The target was dihydrofolate reductase from Hyphomicrobiales.

Target sequence: MSRVEIHGYAIVSDNDRIADATGHTPEVLRNDADWAYFQAELNRSDVTVLGRLGHEANPNPRNRVRIVLSSSSQGIERRVDGWWWNPQKLPWDEAIRRVLPHGGRVAVPGGRRVFDLFLGIGYDAFHLTRAEGVVVPDGIALFSQCDSGKSAETVLSDAGLKPGMRQVLDPSLPVSLVIWHR

Starting binder sequence: QDPFYGYYFFQDDADDFDDDDEEDSILAARQALEALRAMILYAAANGDDEDAEAALAEYNYYQEKLERYERRQ

Folding the sequences together gives this model.
């Protein structure tokens, strides 16, 4: 098959934010059930795509394979800590063929610029977790289009994805999950 | 708190994926070292030698990386 499946993962507030105004994860969005779900998904994934700063700030002691977005690469290259890819110099289809020549699952956990890039490339699925009732004032939106008032769901629908069944990951908050599929 | 919960850091709202941004890289490396210190302690407290060794190896890598950045300043 050699098919590549692109899966996005995010936990959002009710106002569709992933981070506070400084770009850090607010404590109100940290949730043990969501984290456990996400770690299980990473264990099933063949590669994770990260921005450079997200890569540098998040240690990789389990040595998961990474594609790191960076303008310092002239295309895609293997470095000691992952595959470094410049999307301005080499298209995704060529980059991912180098990293996963036999296909596989790609995890896209952010940040915002990476989420936006893969909206354009196309998600096969987006795992949207919501901390219901939580608002992050002046926070960084999951997608840039959410800054103009679109919901994350509308952005995903406009991209051709359809929602699955709502699942409750943590009933105490609640924290819910909807997996959007193409 | 389980220190392996550090995956939500999203400070990539600046210009493109530019590697000229040394100040942000220093801050990121310092954040990674703090997380790794917590991971080492957590793994040791729970008797998880494999996680402790992996986190220590990553700590040494980030420490050398930070030292190189600071030497260039």

Every structure and binding outcome described here was predicted by computation rather than measured.

## Step 1: Tyr5 and Ala28

Changing binder Tyr5 to Ile and Ala28 to Lys was predicted to be neutral. In the binder's long N-terminal loop, Ile5 leaned on target Trp35 as the tyrosine had. In the first helix, Lys28 kept alanine's contacts with target Glu56 and Ala57 and also reached Leu53. The extra reach brought no evident benefit, and the starting sequence remained the working design.

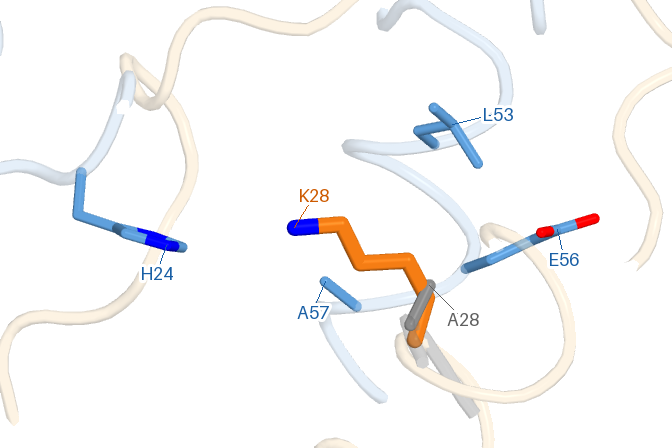
Ala28 to Lys near target Leu53, Glu56 and Ala57, with the old side chain gray, the new one orange and target residues blue. Throughout, dashed lines are the polar contacts of just the one model drawn; the text counts only contacts that most of the models share.

## Step 2: Gln11 and Asp18

The loop changes Gln11 to His and Asp18 to Glu were predicted to be tolerated. His11 rested against target Leu53, which glutamine had only grazed, while position 18 traded a backbone hydrogen bond with target Ser71 for one with Arg52. Neither change was kept.

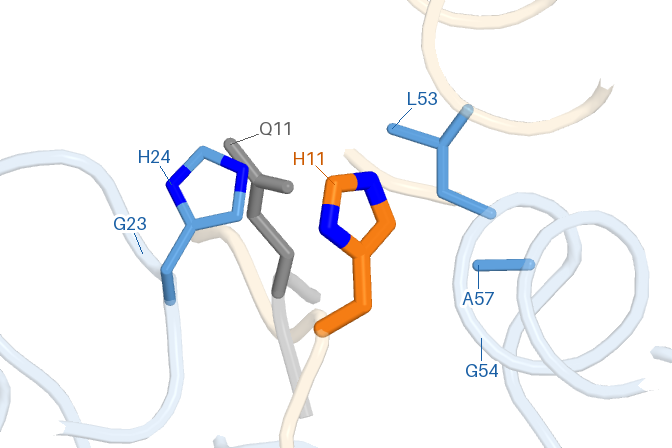
Gln11 to His near target His24 and Leu53, with the old binder overlaid on the new pose.

## Step 3: Ala54 and Tyr62

Ala54 to Ile and Tyr62 to Ala, both in the second helix, left predicted binding about the same. Ile54 met target Pro61, as alanine had. Removing the tyrosine cost a hydrogen bond to the backbone of target Glu56, and binder Ser25 and Lys65 also let go of that residue. These polar links seemed dispensable here, but the working design stayed as it was.

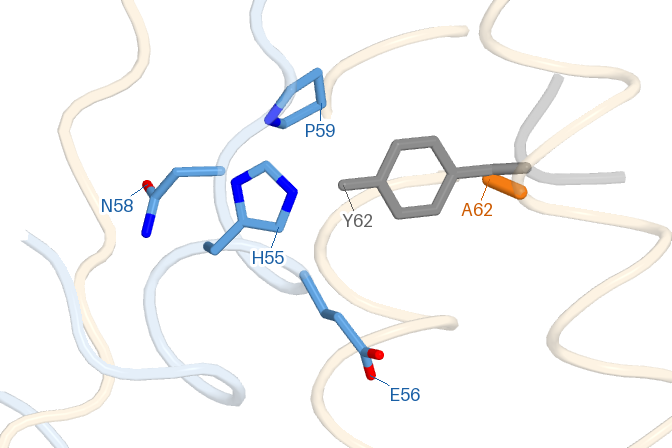
Tyr62 to Ala beside target His55, Glu56 and Pro59.

## Step 4: Tyr8 and Asp12

Tyr8 to Arg with Asp12 to Tyr was predicted to be neutral. Both loop residues had been marginal to the interface, and Tyr12 remained so. Arg8, however, reached target Ala10, Ile11 and Phe38 and formed a salt bridge with Asp34. The cost of stripping water from charged groups may have offset these gains, and the pair was set aside.

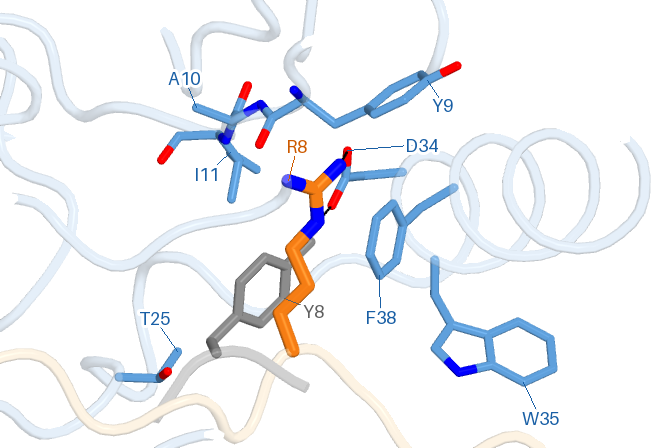
Tyr8 to Arg among target Ala10, Ile11, Asp34 and Phe38.

## Step 5: Phe10 and Ala28

With Phe10 to Asn and Ala28 to Leu, predicted binding was weaker. The phenyl ring had lain against target Pro109 and Gly110, whereas the small, polar asparagine hardly met the target. Leu28 touched the same residues as Lys28 had in step 1, which made the lost ring the likelier cause. Both changes were dropped.

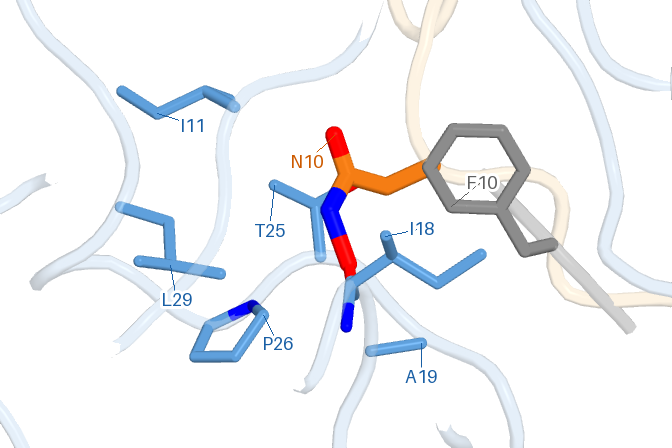
Phe10 to Asn near target Ile18 and Thr25, with the old binder overlaid on the new pose.

## Step 6: Asp24 and Ala32

In the first helix, Asp24 to Ala and Ala32 to Asn were predicted to be tolerated. Ala24 still touched target Leu53, so that contact needed no charge. Asn32 gained a hydrogen bond to the backbone of target Glu56 while binder Tyr62 lost its own, perhaps an even exchange. The working design was unchanged.

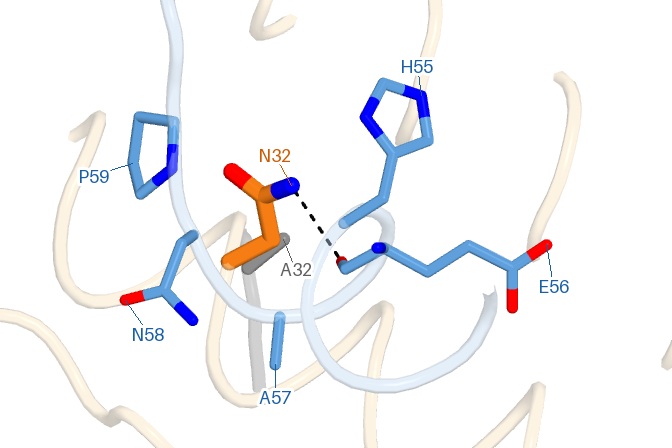
Ala32 to Asn beside target Glu56, Ala57 and Pro59.

## Step 7: Tyr7 and Ala14

Tyr7 to Lys and Ala14 to Pro made little difference to predicted binding. Loop position 7 left target Trp35 and placed a positive charge near the like-charged Arg30, and Pro14 lost alanine's backbone hydrogen bond to target Arg113. New bonds from binder Asp19 to target Arg52 and Ser70 may have compensated. The changes were not retained.

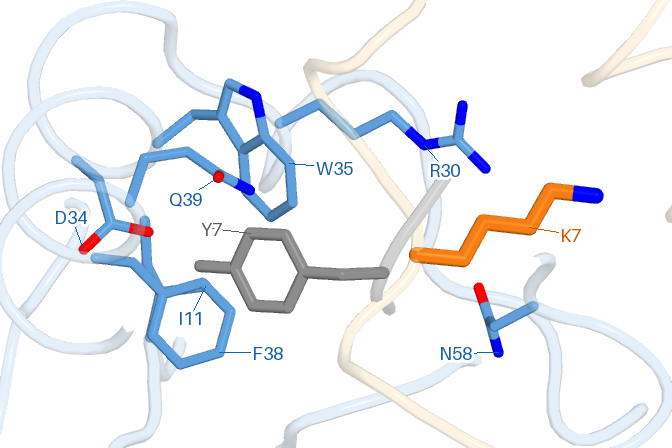
Tyr7 to Lys near target Arg30 and Trp35.

## Step 8: Asp12 and Phe17

Changing Asp12 to Met and Phe17 to Tyr was predicted to be neutral. Met12 stayed at the fringe of the interface. Tyr17 occupied phenylalanine's site among target Leu69, Ser70, Pro87 and Arg113, suggesting that the ring mattered there and the hydroxyl added little. Neither was carried forward.

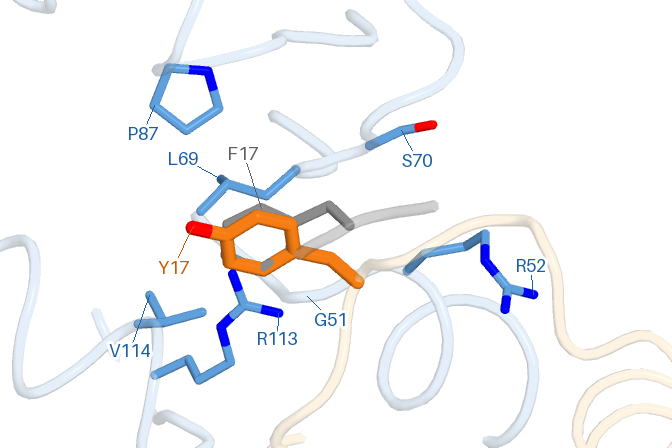
Phe17 to Tyr among target Leu69, Ser70, Pro87 and Arg113.

## Step 9: Asp16 and Ala32

Asp16 to Glu with Ala32 to Gly was predicted to be advantageous. Loop residue Asp16 had lacked a lasting partner, but the longer glutamate lay against target Arg113. Gly32 largely gave up alanine's contacts with target Ala57 and Pro59. Elsewhere, binder Asp13 and Asp19 formed salt bridges with target Arg112 and Arg52, respectively, so the acidic loop appeared better matched to this basic surface. Neither change could be credited alone, and both entered the working design.

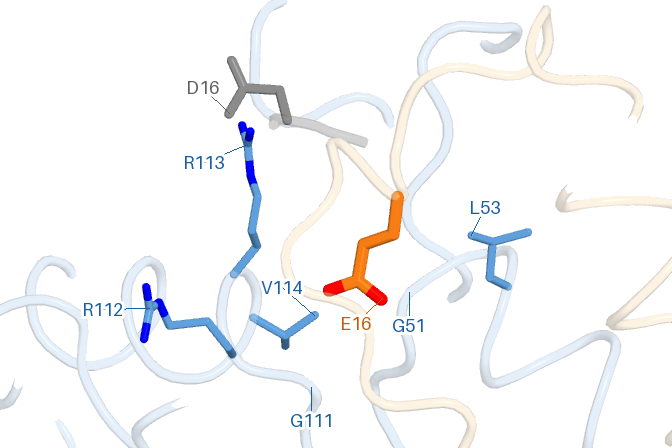
Asp16 to Glu near target Arg112 and Arg113, with the old binder overlaid on the new pose.

## Step 10: Phe10 and Tyr62

Phe10 to Asn with Tyr62 to Ala gave a poorer predicted binder. In the working design, Phe10 now sat against target His24, Leu53, Gly54 and Ala57; asparagine instead hydrogen-bonded to Thr25 and the Ile18 backbone. Ala62 lost tyrosine's bonds to the backbone of target His55 and Glu56. The new polar contacts apparently could not replace two aromatic side chains, and the variant was discarded.

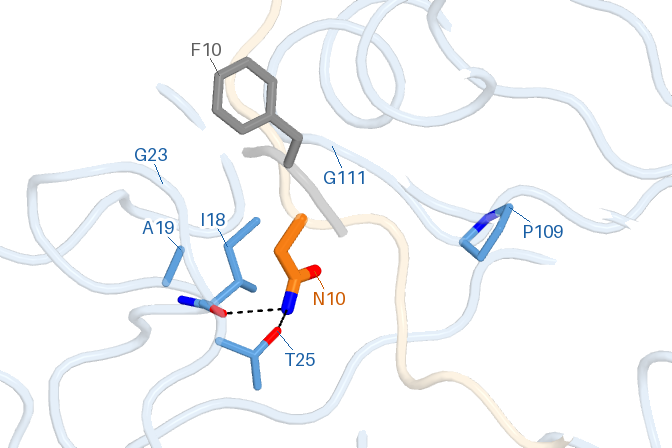
Phe10 to Asn near target Ile18 and Thr25, with the old binder overlaid on the new pose.

## Step 11: Phe9 and Leu36

Predicted binding held steady with Phe9 to Tyr and Leu36 to Thr. Loop residue Phe9 had nestled against target Phe38, Leu50 and Pro109, while tyrosine made only glancing contacts, a loss that the outcome did not reflect. In the first helix, the smaller Thr36 still met target Pro59. The working design kept Phe9 and Leu36.

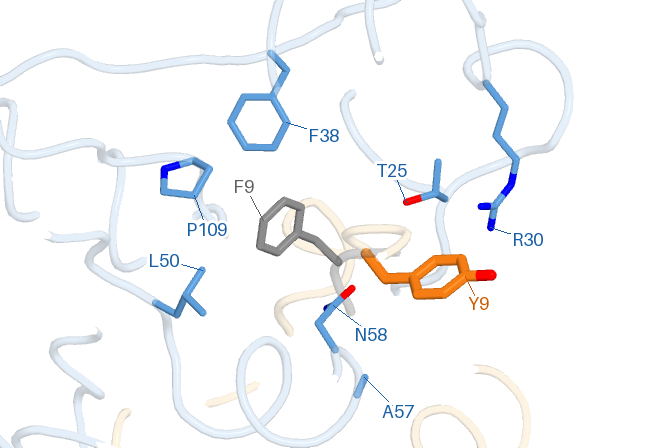
Phe9 to Tyr near target Phe38, Leu50 and Pro109.

## Step 12: Asp19 and Leu36

Asp19 to Ile with Leu36 to Tyr was predicted to be severely damaging. The binder could no longer be placed reliably, so its new contacts were unknown. Isoleucine could not have reproduced the salt bridge from Asp19 to target Arg52 or its side-chain hydrogen bonding around Ser70, and tyrosine may have been too bulky beside target Pro59. Both were rejected.

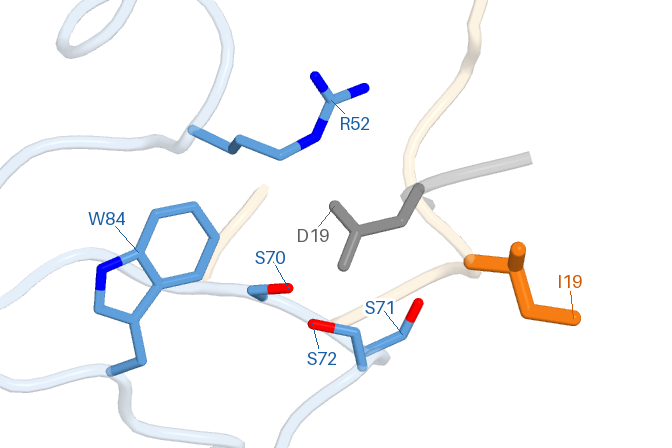
Asp19 to Ile near target Arg52, Ser70 and Ser72, with the variant overlaid on the earlier design's pose.

## Step 13: Pro3 and Phe10

The variant with Pro3 to Lys and Phe10 to Asn was predicted to bind far worse. Position 3 had no stable target partner before or after. Asn10 again abandoned the ring's site around target His24 and Leu53 for Ile18, and the salt bridge from binder Asp13 to target Arg112 disappeared. Asn10 had now featured in three setbacks, implicating it, although it was never tried alone. The working design stood.

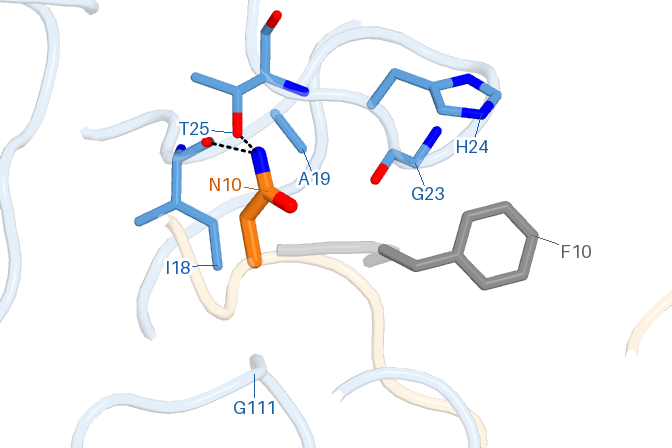
Phe10 to Asn near target Ile18 and His24, with the old binder overlaid on the new pose.

## Step 14: Leu36 and Asp51

Leu36 to Phe and Asp51 to Pro were together predicted to be highly deleterious. No reliable binding arrangement emerged. Proline removed the charge that had paired with target Arg62 and could have distorted the binder's second helix. As in step 12, a ring at position 36 might also have crowded target Pro59. Neither change was adopted.

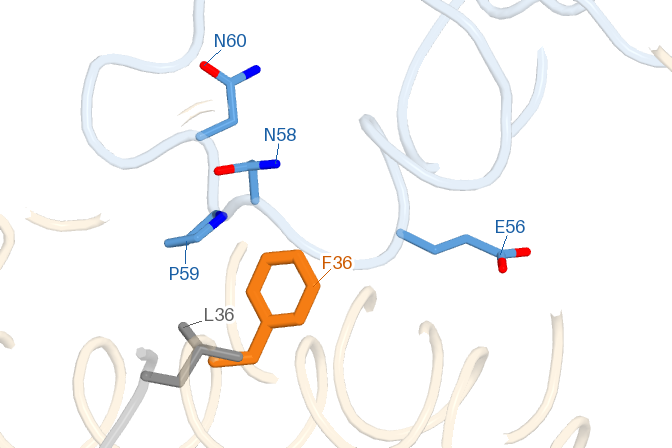
Leu36 to Phe beside target Pro59 and Asn60.

## Step 15: Phe17 and Glu58

Predicted binding was stronger with Phe17 to Trp and Glu58 to Leu. Tryptophan preserved the contacts with target Leu69, Pro87 and Arg113 and the backbone bonds to Ser71, while extending to Ser70, Val114 and Leu117. In the second helix, Leu58 settled against target Asn60 and Pro61, which glutamate had only skimmed. Either or both may have helped by covering more nonpolar surface, and both joined the working design.

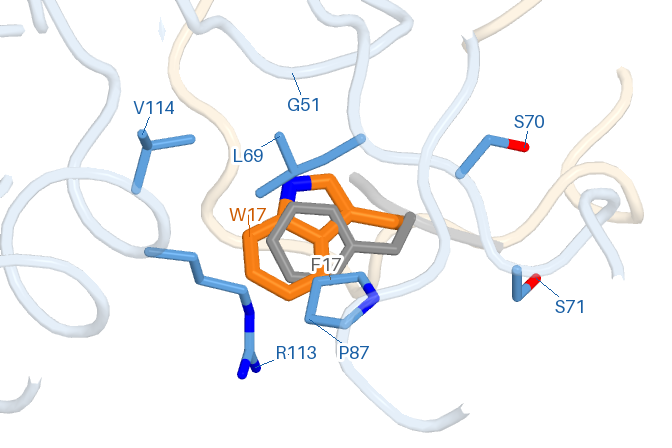
Phe17 to Trp among target Leu69, Pro87, Arg113 and Val114.

## Step 16: Gln11 and Asp12

Gln11 to Met with Asp12 to Trp was predicted to be beneficial. Met11 exchanged glutamine's hydrogen bond to target His24 for nonpolar contact with Ile18. Trp12 kept the backbone bond to target Gly23, gave up contacts with Arg112 and Ile140, and lay against His24 and Leu53. Tyrosine and methionine at position 12 had found little to touch in earlier steps, so the gain may have depended on the indole, on Met11 or on the altered loop. Both changes were carried forward.

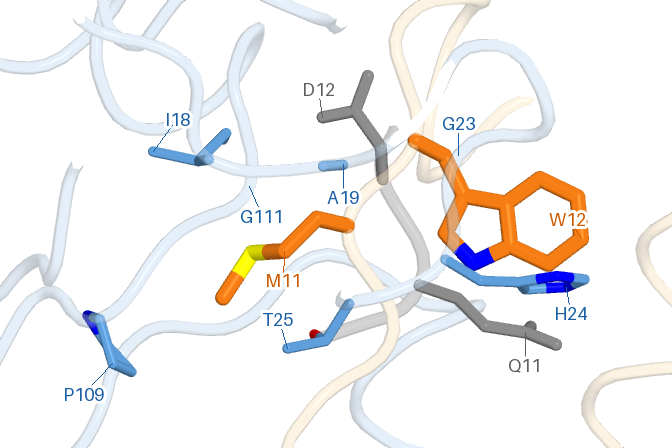
Gln11 to Met and Asp12 to Trp near target Ile18, Gly23 and His24.

## Step 17: Asp19 and Met39

Asp19 to Arg and Met39 to Glu produced a poorer predicted binder. Aspartate had paired with target Arg52 and hydrogen-bonded to Ser70, Ser71 and Ser72; arginine only brushed Ser71. Glu39, in the first helix, still touched target Pro61 as methionine had. The loss of the aspartate's network therefore seemed the likelier cause, and the pair was dropped.

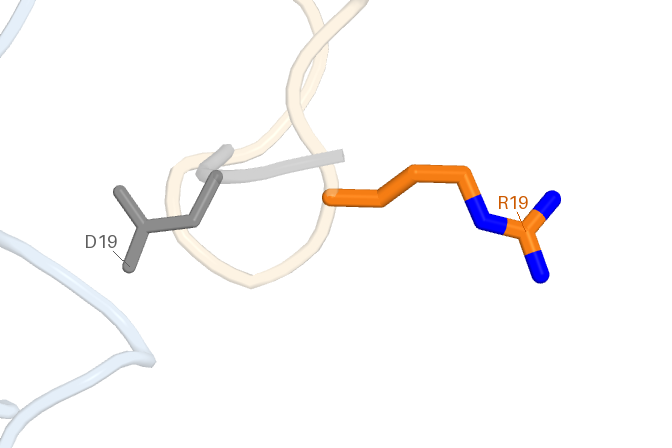
Asp19 to Arg, with the old binder overlaid on the new pose and no target residue near enough to show.

## Step 18: Asp2 and Tyr8

With Asp2 to Glu and Tyr8 to Arg, the design was predicted to bind worse. Glu2 gained a salt bridge with target Arg62, and Arg8 again paired with target Asp34. Unlike in step 4, however, Tyr8 had contacts to lose, with target Arg30, Trp35 and the Asn31 backbone. Binder Phe4 also left target Pro61 and Arg62. Two new salt bridges apparently did not repay these losses, and neither change was kept.

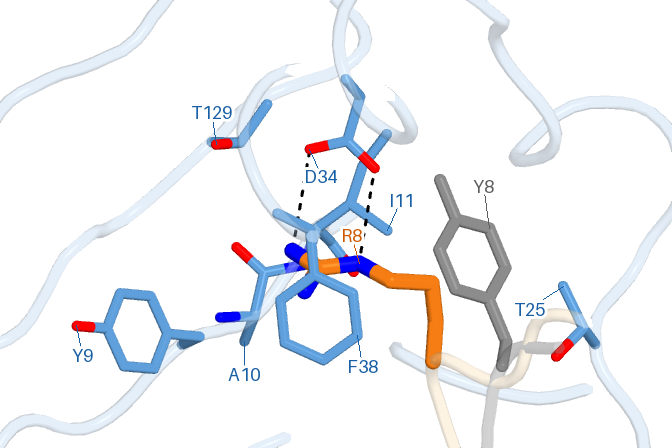
Tyr8 to Arg near target Ile11, Asp34 and Phe38, with the old binder overlaid on the new pose.

## The final design

The working design from step 16 was the best overall, with a confidently modelled interface and far stronger predicted binding than the start. It carried Gln11 to Met, Asp12 to Trp, Asp16 to Glu, Phe17 to Trp, Ala32 to Gly and Glu58 to Leu.

Final binder sequence: QDPFYGYYFFMWDADEWDDDDEEDSILAARQGLEALRAMILYAAANGDDEDAEAALALYNYYQEKLERYERRQ

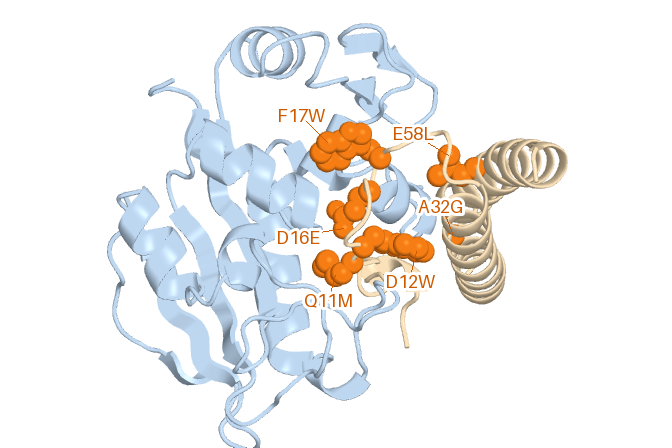
The final complex, with the target pale blue, the binder pale orange and side chains that differ from the start as orange spheres.

The predictions favored a binder loop that combined large nonpolar side chains with acidic ones. Trp17 suited the site around target Leu69, Pro87 and Val114, Trp12 covered target His24 and Leu53, and Met11 met target Ile18. Binder Tyr8 lay against target Arg30 and Trp35, and Phe9 against Phe38 and Leu50. Binder Asp13, Asp15 and Asp19 paired with target Arg112, Arg113 and Arg52, respectively, with Glu16 hydrogen-bonded to nearby target backbone. On the helices, the predictions favored aliphatic residues such as Leu36 and Leu58 over target Pro59 to Pro61.

They disfavored Asn10, loss of the acid at 19, aromatic rings at 36, Pro51 and, once Tyr8 was engaged, Arg8. Phe10 seemed worth keeping even though it had no steady contact in the final model. Because every change came paired with another, these preferences remained inferences about individual positions.